Side-chain requirements of a nanobody against methylmalonyl-CoA mutase

An aspartate in a surface loop of methylmalonyl-CoA mutase lay at the center of this site, with more acidic residues on one side and several hydrophobic ones on the other. All structures and effects on binding described here were computed from a model's assessment of the interface, and none was measured.

Target sequence: MGGSSAVRVVVAKPGLDGHDRGVKVVVRALRDAGVEVVYTGLRQTPEMVVSAALEEDADAIGLSVLSGAHMTIFSRVMELLAENDARDITVFGGGIIPEADVPELTDMGVAKVFTPGTPTTEISDWVRENVHSLHAGTGSG

Starting nanobody (VHH) sequence: QLQLVESGGGLVQAGGSMRLSCAASRNISHHAVGWHRQAPGKQRELVAKIRGTRTNYADSVKGRFTISRDNTKNTVYLQMNSLKVEDTAVYYCAALESRPYKLYWGQGTQVTVSS

In silico complex, binder last:
């Protein structure tokens, strides 16, 4: 944790989708809001994403996914976090995710699912207010 | 409700060693646990963190402090070696529970390093 007090988020676009322009806009918005972002790029497996989050000592993982693979991807990420005793890492999602699936994602522990039209300021505000870190107690008390 | 109780603080000479304990009232094997410290007139700072078996340290204590966990005793330790006067502080244990979010704190234990 090299002296940084900023919240650190790993952002990934897992699966076979080769398009990341929308997720890069979100990454830029998070960085502009003071969030430390590690963007893993395209076509990351859940294993690669969780490995990056553990190696970077991340507070959260943001997944940008397409319909069809989303349930499998989120389920595997949550399983891997549990296996590594890292359930404290917040998982949130975006991209094209059917509204009907959001309750099941919430039940498995996904903290928030954003719709494609969500303003980037809403995403960055949510991250700053809701991503949990042991650094939250730093400077107060 | 999760209670955390620190112990093991006291007076120690510079260059000495001390081990702090953070006893939890229930299982914390799935929690990120940190040791923080607050010196007089300073802000509280995180000095060591453990998540599962992974550990991280502030630069000011790296190589001198070691955080460890014994899940059979619901206890997290901070081994402090090569202590310096600037390590004088109240040391707090914190545990981060996720979903719902709650950050639990102990009451603190005083560490005083004399020259």
């Amino acid at each position: 944790m090299g002296g940084s007090s900023a919240v650190r988020v790993v952002v990934a676009k897992p699966g076979l989708d080769g398009h990341d322009r929308g997720v890069k806009v979100v990454v830029r918005a998070l960085r502009d809001a003071g969030v430390e972002v590690v963007y893993t790029g395209l076509r990351q497996t859940p294993e690669m994403v969780v490995s990056a989050a553990l190696e970077e000592d991340a507070d959260a993982i943001g997944l940008s996914v397409l319909s069809g693979a989303h349930m499998t991807i989120f389920s595997r990420v949550m399983e891997l976090l549990a296996e590594n005793d890292a359930r404290d890492i917040t998982v949130f999602g975006g991209g094209i995710i059917p509204e009907a699936d959001v309750p099941e994602l919430t039940d498995m522990g996904v903290a928030k699912v954003f719709t494609p039209g969500t303003p980037t300021t809403e995403i960055s505000d949510w991250v700053r207010e809701n991503v949990h870190s042991l650094h939250a107690g730093t400077g107060s008390g | 409700q999760l209670q955390l109780v620190e112990s093991g603080g006291g007076l120690v000479q510079a260059g000495g060693s001390m081990r702090l304990s953070c006893a939890a009232s229930r299982n914390i094997s799935h929690h990120a646990v940190g040791w923080h410290r607050q010196a007089p007139g300073k802000q509280r700072e995180l000095v060591a963190k453990i998540r599962g078996t992974r550990t991280n340290y502030a630069d000011s204590v790296k190589g001198r402090f070691t955080i460890s966990r014994d899940n059979t005793k619901n206890t997290v330790y901070l081994q402090m070696n090569s202590l310096k006067v600037e390590d004088t502080a109240v040391y707090y244990c914190a545990a981060l529970e996720s979903r719902p979010y709650k950050l639990y704190w102990g009451q603190g234990t005083q560490v005083t390093v004399s020259s």

Residues are numbered sequentially along each chain, without an antibody numbering scheme. In the starting model the central aspartate, target D88, touched all three of the binder's complementarity-determining regions (CDRs), through A32 in CDR1, R51 in CDR2 and L96 in CDR3. Binder framework residues H36 and L46 met the target around L134. Each round tested a variant of the current lead, meaning the best design up to that point, beginning with the starting nanobody.

1. K49V, in CDR2, was predicted to destabilize the complex severely. The lysine had formed a salt bridge with target D57 and rested against target L134. Valine is uncharged and much shorter, so it probably could not stand in for either interaction. The variant could not be placed reliably on the target, and the starting design remained the current lead.

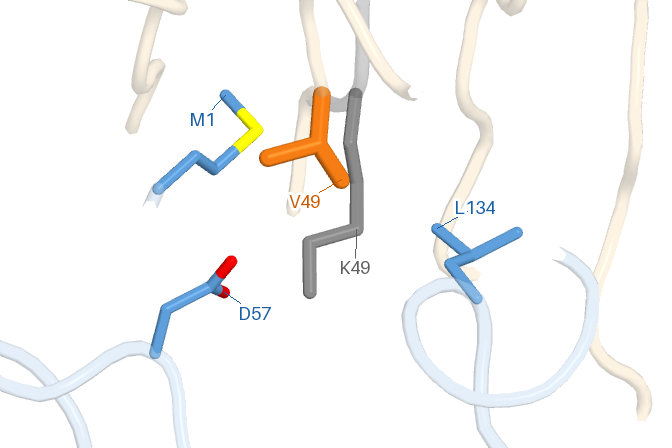
K49V near target M1, D57 and L134, with the old side chain in gray, the new one in orange and target residues in blue. The close-ups each come from a single predicted structure, whose polar contacts are dashed; some don't hold up in repeat predictions, and the text doesn't count them.

2. With S29Y, in CDR1, predicted binding was essentially unchanged. The serine had only grazed target D85, and the tyrosine found no consistent partner, which suggested that the ring added little. A hydrogen bond appeared elsewhere, between binder Y101 and target T90, without a net benefit. The mutation was not kept.

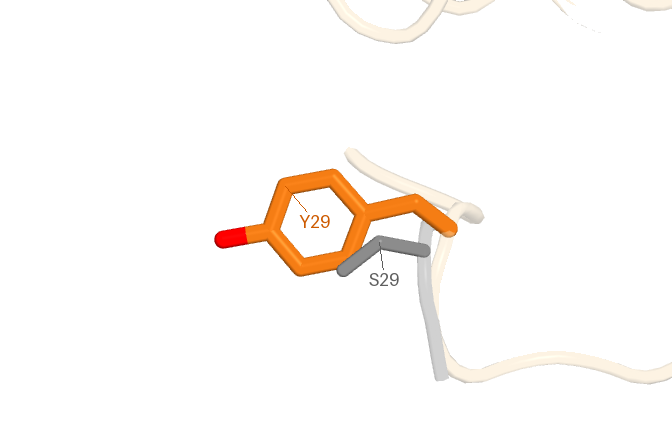
S29Y in the binder, with no target residue near enough to be drawn.

3. R51E, in CDR2, was expected to reduce affinity sharply. The arginine had made salt bridges to target D57 and D88 while lying against A86, D88 and I89. Glutamate would bring a negative charge between those carboxylates, plausibly turning attraction into repulsion. No dependable binding geometry emerged, and R51 was retained.

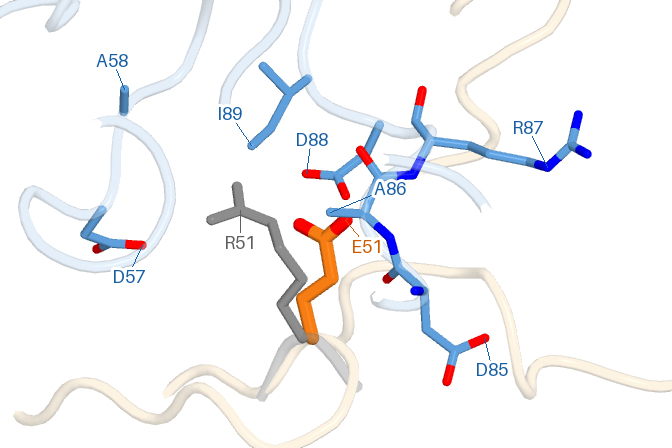
R51E superimposed on the earlier design's pose, with target D57, A86, D88 and I89.

4. Predicted binding was greatly reduced by R51M/R54H/R99M, which replaced two arginines in CDR2 and one in CDR3. Besides the salt bridges of R51, the current lead had binder R54 against target L54 and binder R99 against target G109. The variant's placement was uncertain, and it was dropped. Losing positive charge opposite an acidic surface was a likely cause, although the three effects could not be separated.

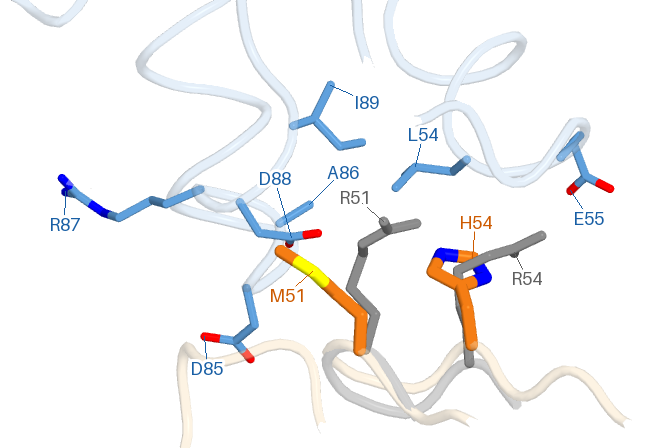
R51M and R54H overlaid on the earlier design's pose, near target L54, E55, D88 and I89.

5. G52W, in CDR2, was predicted to be strongly destabilizing. The glycine had made only glancing contact with target N84 and D85, and the variant gave no trustworthy model of the complex. Tryptophan may have crowded that target loop or distorted the binder backbone next to R51, since glycine allows close approaches and conformations that other residues do not. The glycine stayed.

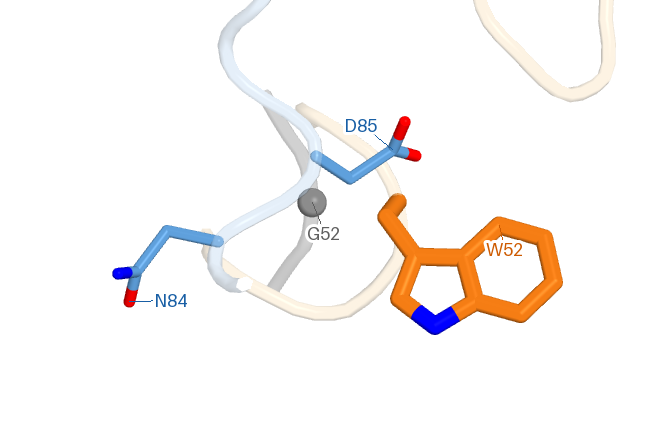
G52W beside target N84 and D85.

6. L96V, in CDR3, was expected to enhance affinity, and the variant became the current lead. Leucine had contacted target D88, H132 and S133, whereas valine touched D88 and L134. Hydrogen bonds formed from the backbones of binder H30 and A32 to target R87 and D88, respectively, and from binder Y101 to the backbone of target I89. Binder R44 lost its backbone bond to target G139, and Y101 its packing against target H132. The shorter side chain may have let the CDRs settle closer to the central loop.

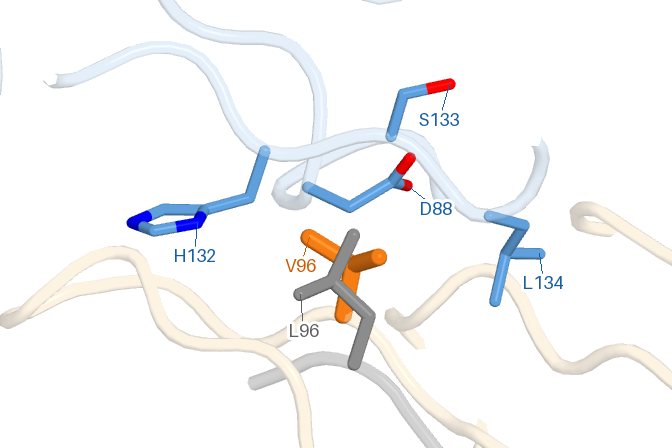
L96V among target D88, H132, S133 and L134.

7. When L103Y was introduced into CDR3, predicted binding was drastically reduced. The leucine had only brushed target H132, S133 and L134, so lost contacts hardly explained an effect of this size. The longer, rigid tyrosine perhaps did not fit beside that segment, but no reliable complex was available to show it. The current lead kept L103.

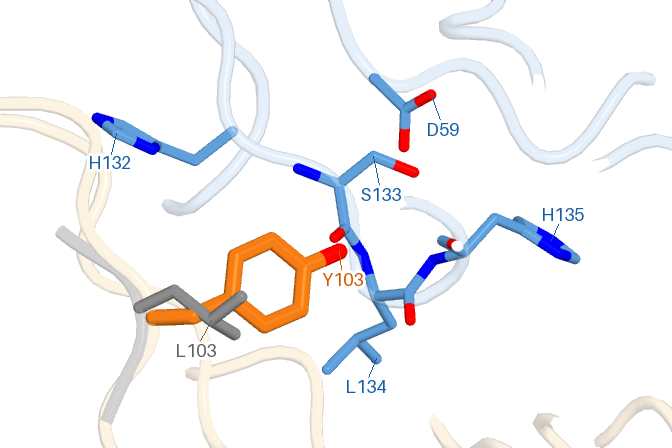
L103Y placed on the earlier design's pose, alongside target H132, S133, L134 and H135.

8. H30Y, in CDR1, was predicted to destabilize the complex and was not adopted. Histidine had hydrogen-bonded to target D85, packed against D85 and R87, and paired its backbone with that of R87. Tyrosine still lay against R87, but it lost D85, and its backbone bond moved to D88. Binder S98 gained contacts with target R87 and D88, while binder A32, R99 and Y101 each gave up an interaction. The position appeared to suit a polar group able to engage D85.

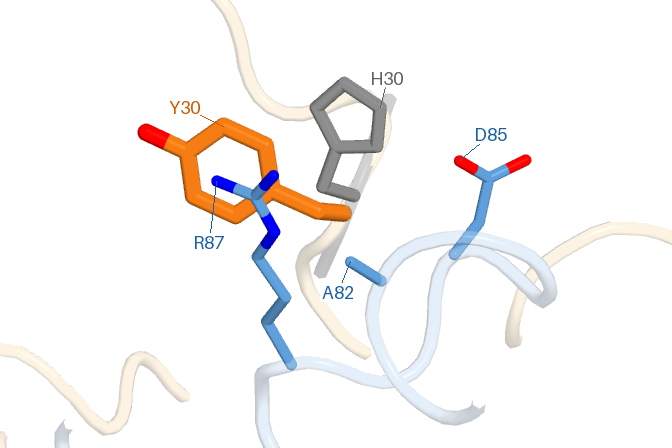
H30Y next to target A82, D85 and R87.

9. A large reduction in affinity was expected from A32R, in CDR1. The alanine had sat against target D88 and hydrogen-bonded to it through the backbone. Although arginine complements aspartate in charge, the variant had no well-defined position on the target and was discarded. Its long side chain may have lacked room where binder R51 already engaged D88.

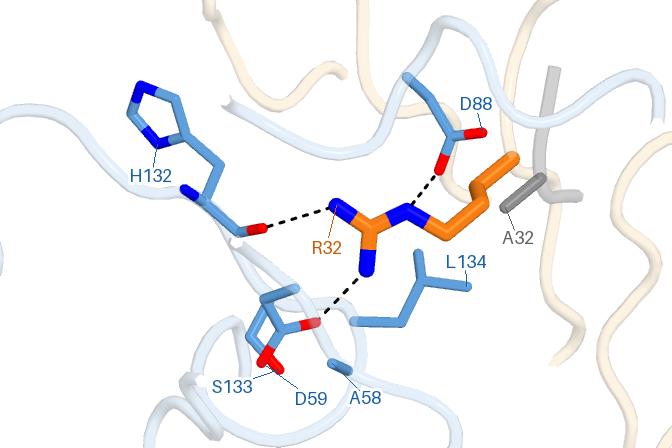
A32R with target D59, D88, H132 and L134.

10. A32Y/G52E/R99S, spanning all three CDRs, was predicted to destabilize the complex greatly. In the current lead, binder A32 touched target D88, binder G52 lay near target N84 and D85, and binder R99 hydrogen-bonded to the backbone of target D107 and M108. Crowding at position 32, repulsion between E52 and target D85, or loss of the arginine's bonds could each have contributed. The model was too uncertain to distinguish them, and none of the mutations was carried forward.

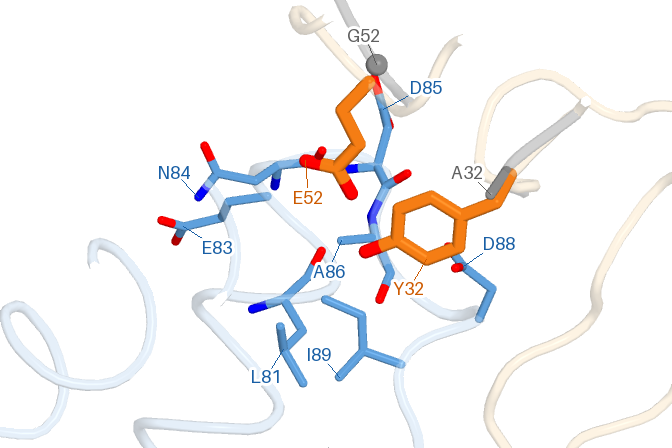
A32Y and G52E superimposed on the earlier design's pose, near target N84, D85 and D88.

11. Predicted binding was improved by Y101L, in CDR3, which joined L96V in the current lead. Tyrosine had contacted target D88, I89, T90 and A111 and hydrogen-bonded to the backbone of I89 and G109. Leucine kept T90, A111 and a backbone bond to target H132, and it newly reached W126 and N130 on a target helix. An aliphatic side chain seemed to fit this partly hydrophobic patch well enough to offset the lost hydroxyl. Elsewhere, binder H30, R51 and S98 gained contacts with target R87 or D88, while hydrogen bonds from H30 to target D85 and from binder R99 to target M108 disappeared.

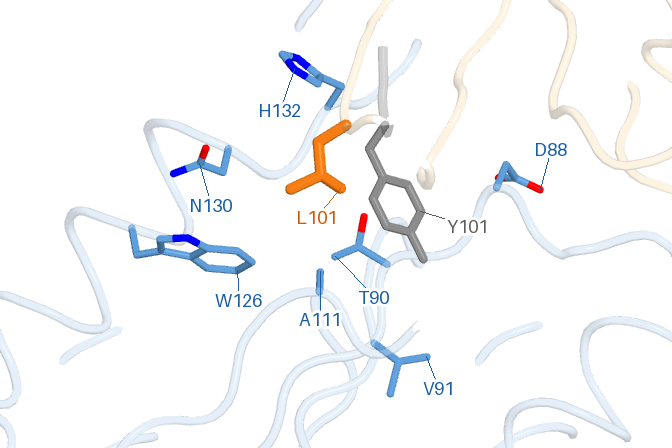
Y101L among target T90, A111, W126, N130 and H132.

12. S29K/H30Q/E97D, in CDR1 and CDR3, was predicted to stabilize the complex, and all three mutations entered the current lead. Binder K29 formed a salt bridge with target D85, which serine had scarcely reached. Binder Q30 preserved the histidine's packing and its backbone bond to target D88, and it hydrogen-bonded to D85 and the backbone of A82, A86 and R87. A flexible amide that both donates and accepts hydrogen bonds is well matched to such exposed backbone. Binder D97 just skimmed target D88, where glutamate had made no lasting contact. The contacts pointed toward CDR1, but no variant isolated any one mutation.

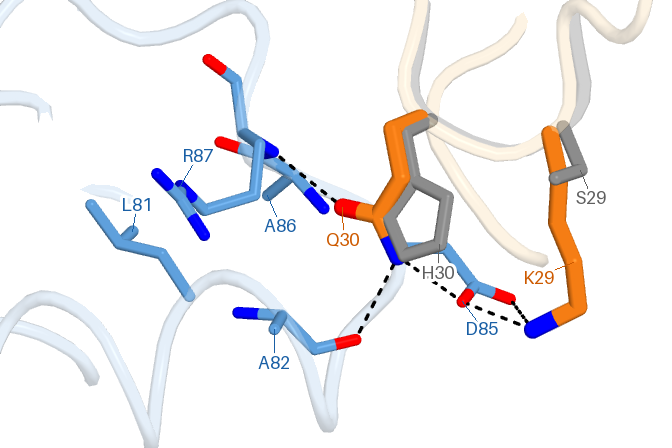
S29K and H30Q facing target A82, D85, A86 and R87.

13. R51L/Y57M/S98Y, in CDR2 and CDR3, was expected to reduce affinity steeply and was rejected. Leucine could not reproduce the arginine's salt bridges to target D57 and D88 or its bond to the backbone of target A58. Binder S98 had bonded to the backbone of target R87 and touched D88, while binder Y57 had hardly met target M1. No convincing complex resulted. This agreed with the other R51 replacements, though the accompanying mutations might also have done harm.

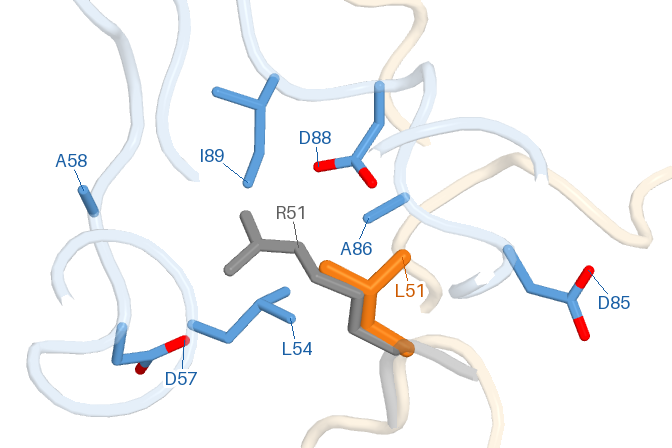
R51L overlaid on the earlier design's pose, with target D57, A58, D88 and I89.

14. A58R, in the binder's CDR2, left predicted binding about the same. The alanine had been in marginal contact with target M1, and the arginine made no persistent contact. Extra positive charge apparently offered little without an acidic partner in reach, and the current lead stood.

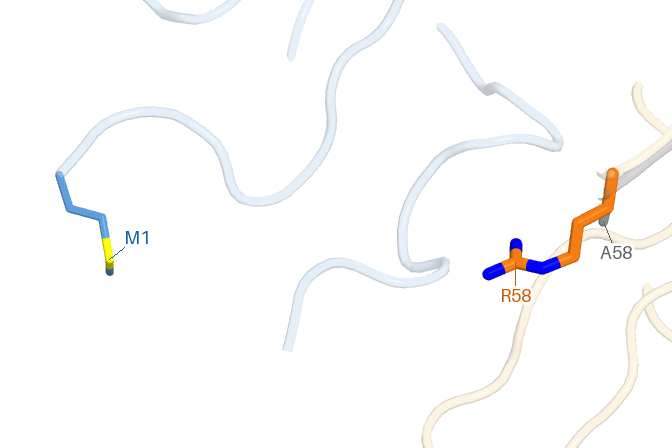
Binder mutation A58R near target M1.

15. On its own, A32Y was predicted to destabilize the complex severely. The close contact between alanine and target D88 gave way to a model with no reliable placement, so the mutation was set aside. A rigid aromatic ring was probably too bulky here. This mutation alone could have accounted for round 10, leaving the effects of G52E and R99S unknown.

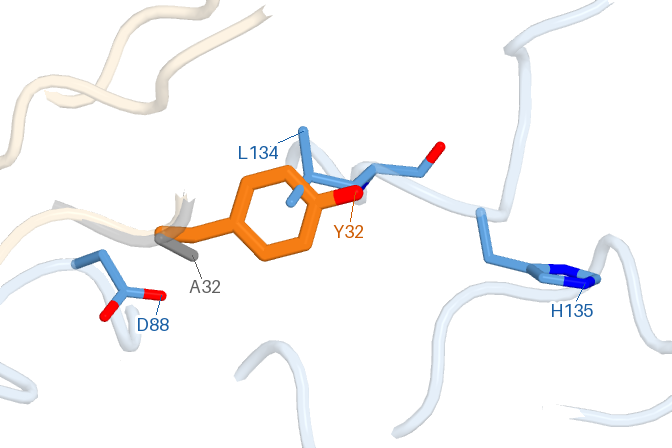
A32Y placed on the earlier design's pose, beside target D88, L134 and H135.

16. With A32L, no appreciable change in affinity was expected. Leucine maintained the contact with target D88 and added one with L134, while binder K49 lost its packing against target D57. Position 32 thus seemed to have room for a moderate aliphatic side chain, though not for arginine or tyrosine. Alanine was retained.

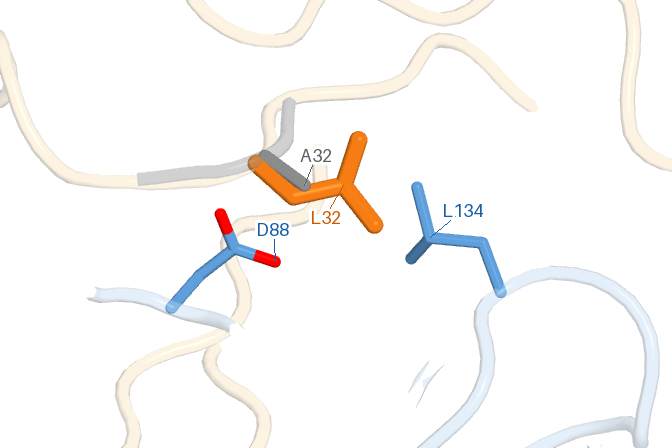
A32L with target D88 and L134.

The best design overall was the lead from round 12, carrying S29K/H30Q/L96V/E97D/Y101L. Its interface was modelled with confidence, and its predicted binding was greatly improved over that of the starting nanobody.

Final sequence: QLQLVESGGGLVQAGGSMRLSCAASRNIKQHAVGWHRQAPGKQRELVAKIRGTRTNYADSVKGRFTISRDNTKNTVYLQMNSLKVEDTAVYYCAAVDSRPLKLYWGQGTQVTVSS

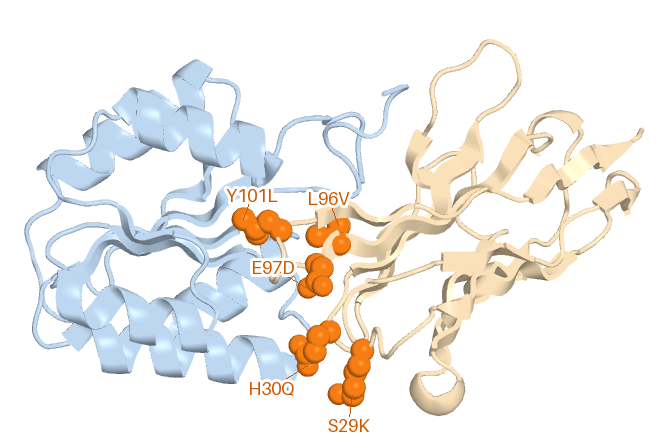
The whole final complex, with the target in pale blue, the binder in pale orange and side chains that differ from the start as orange spheres.

Against this target, the predictions favored positive charges with specific acidic partners: binder R51 between target D57 and D88, K49 at target D57, R54 at target E55 and K29 at target D85. They also favored hydrogen bonds to exposed target backbone, supplied by binder Q30 and S98 around target R87 and by binder R99 at target T106 and D107. In CDR3, compact aliphatic side chains were preferred, with valine at position 96 against target D88 and L134, and leucine at 101 against target T90, A111 and W126. Binder framework residues H36 and L46 completed the contact around target L134.

The predictions argued against giving up binder K49 or R51, placing tyrosine at 30 or 103, or putting tryptophan in place of G52. At binder position 32 they accepted alanine or leucine and disfavored arginine and tyrosine. Overall, they favored a binder that paired the target's carboxylates directly and kept its side chains modest in size where the two surfaces came closest.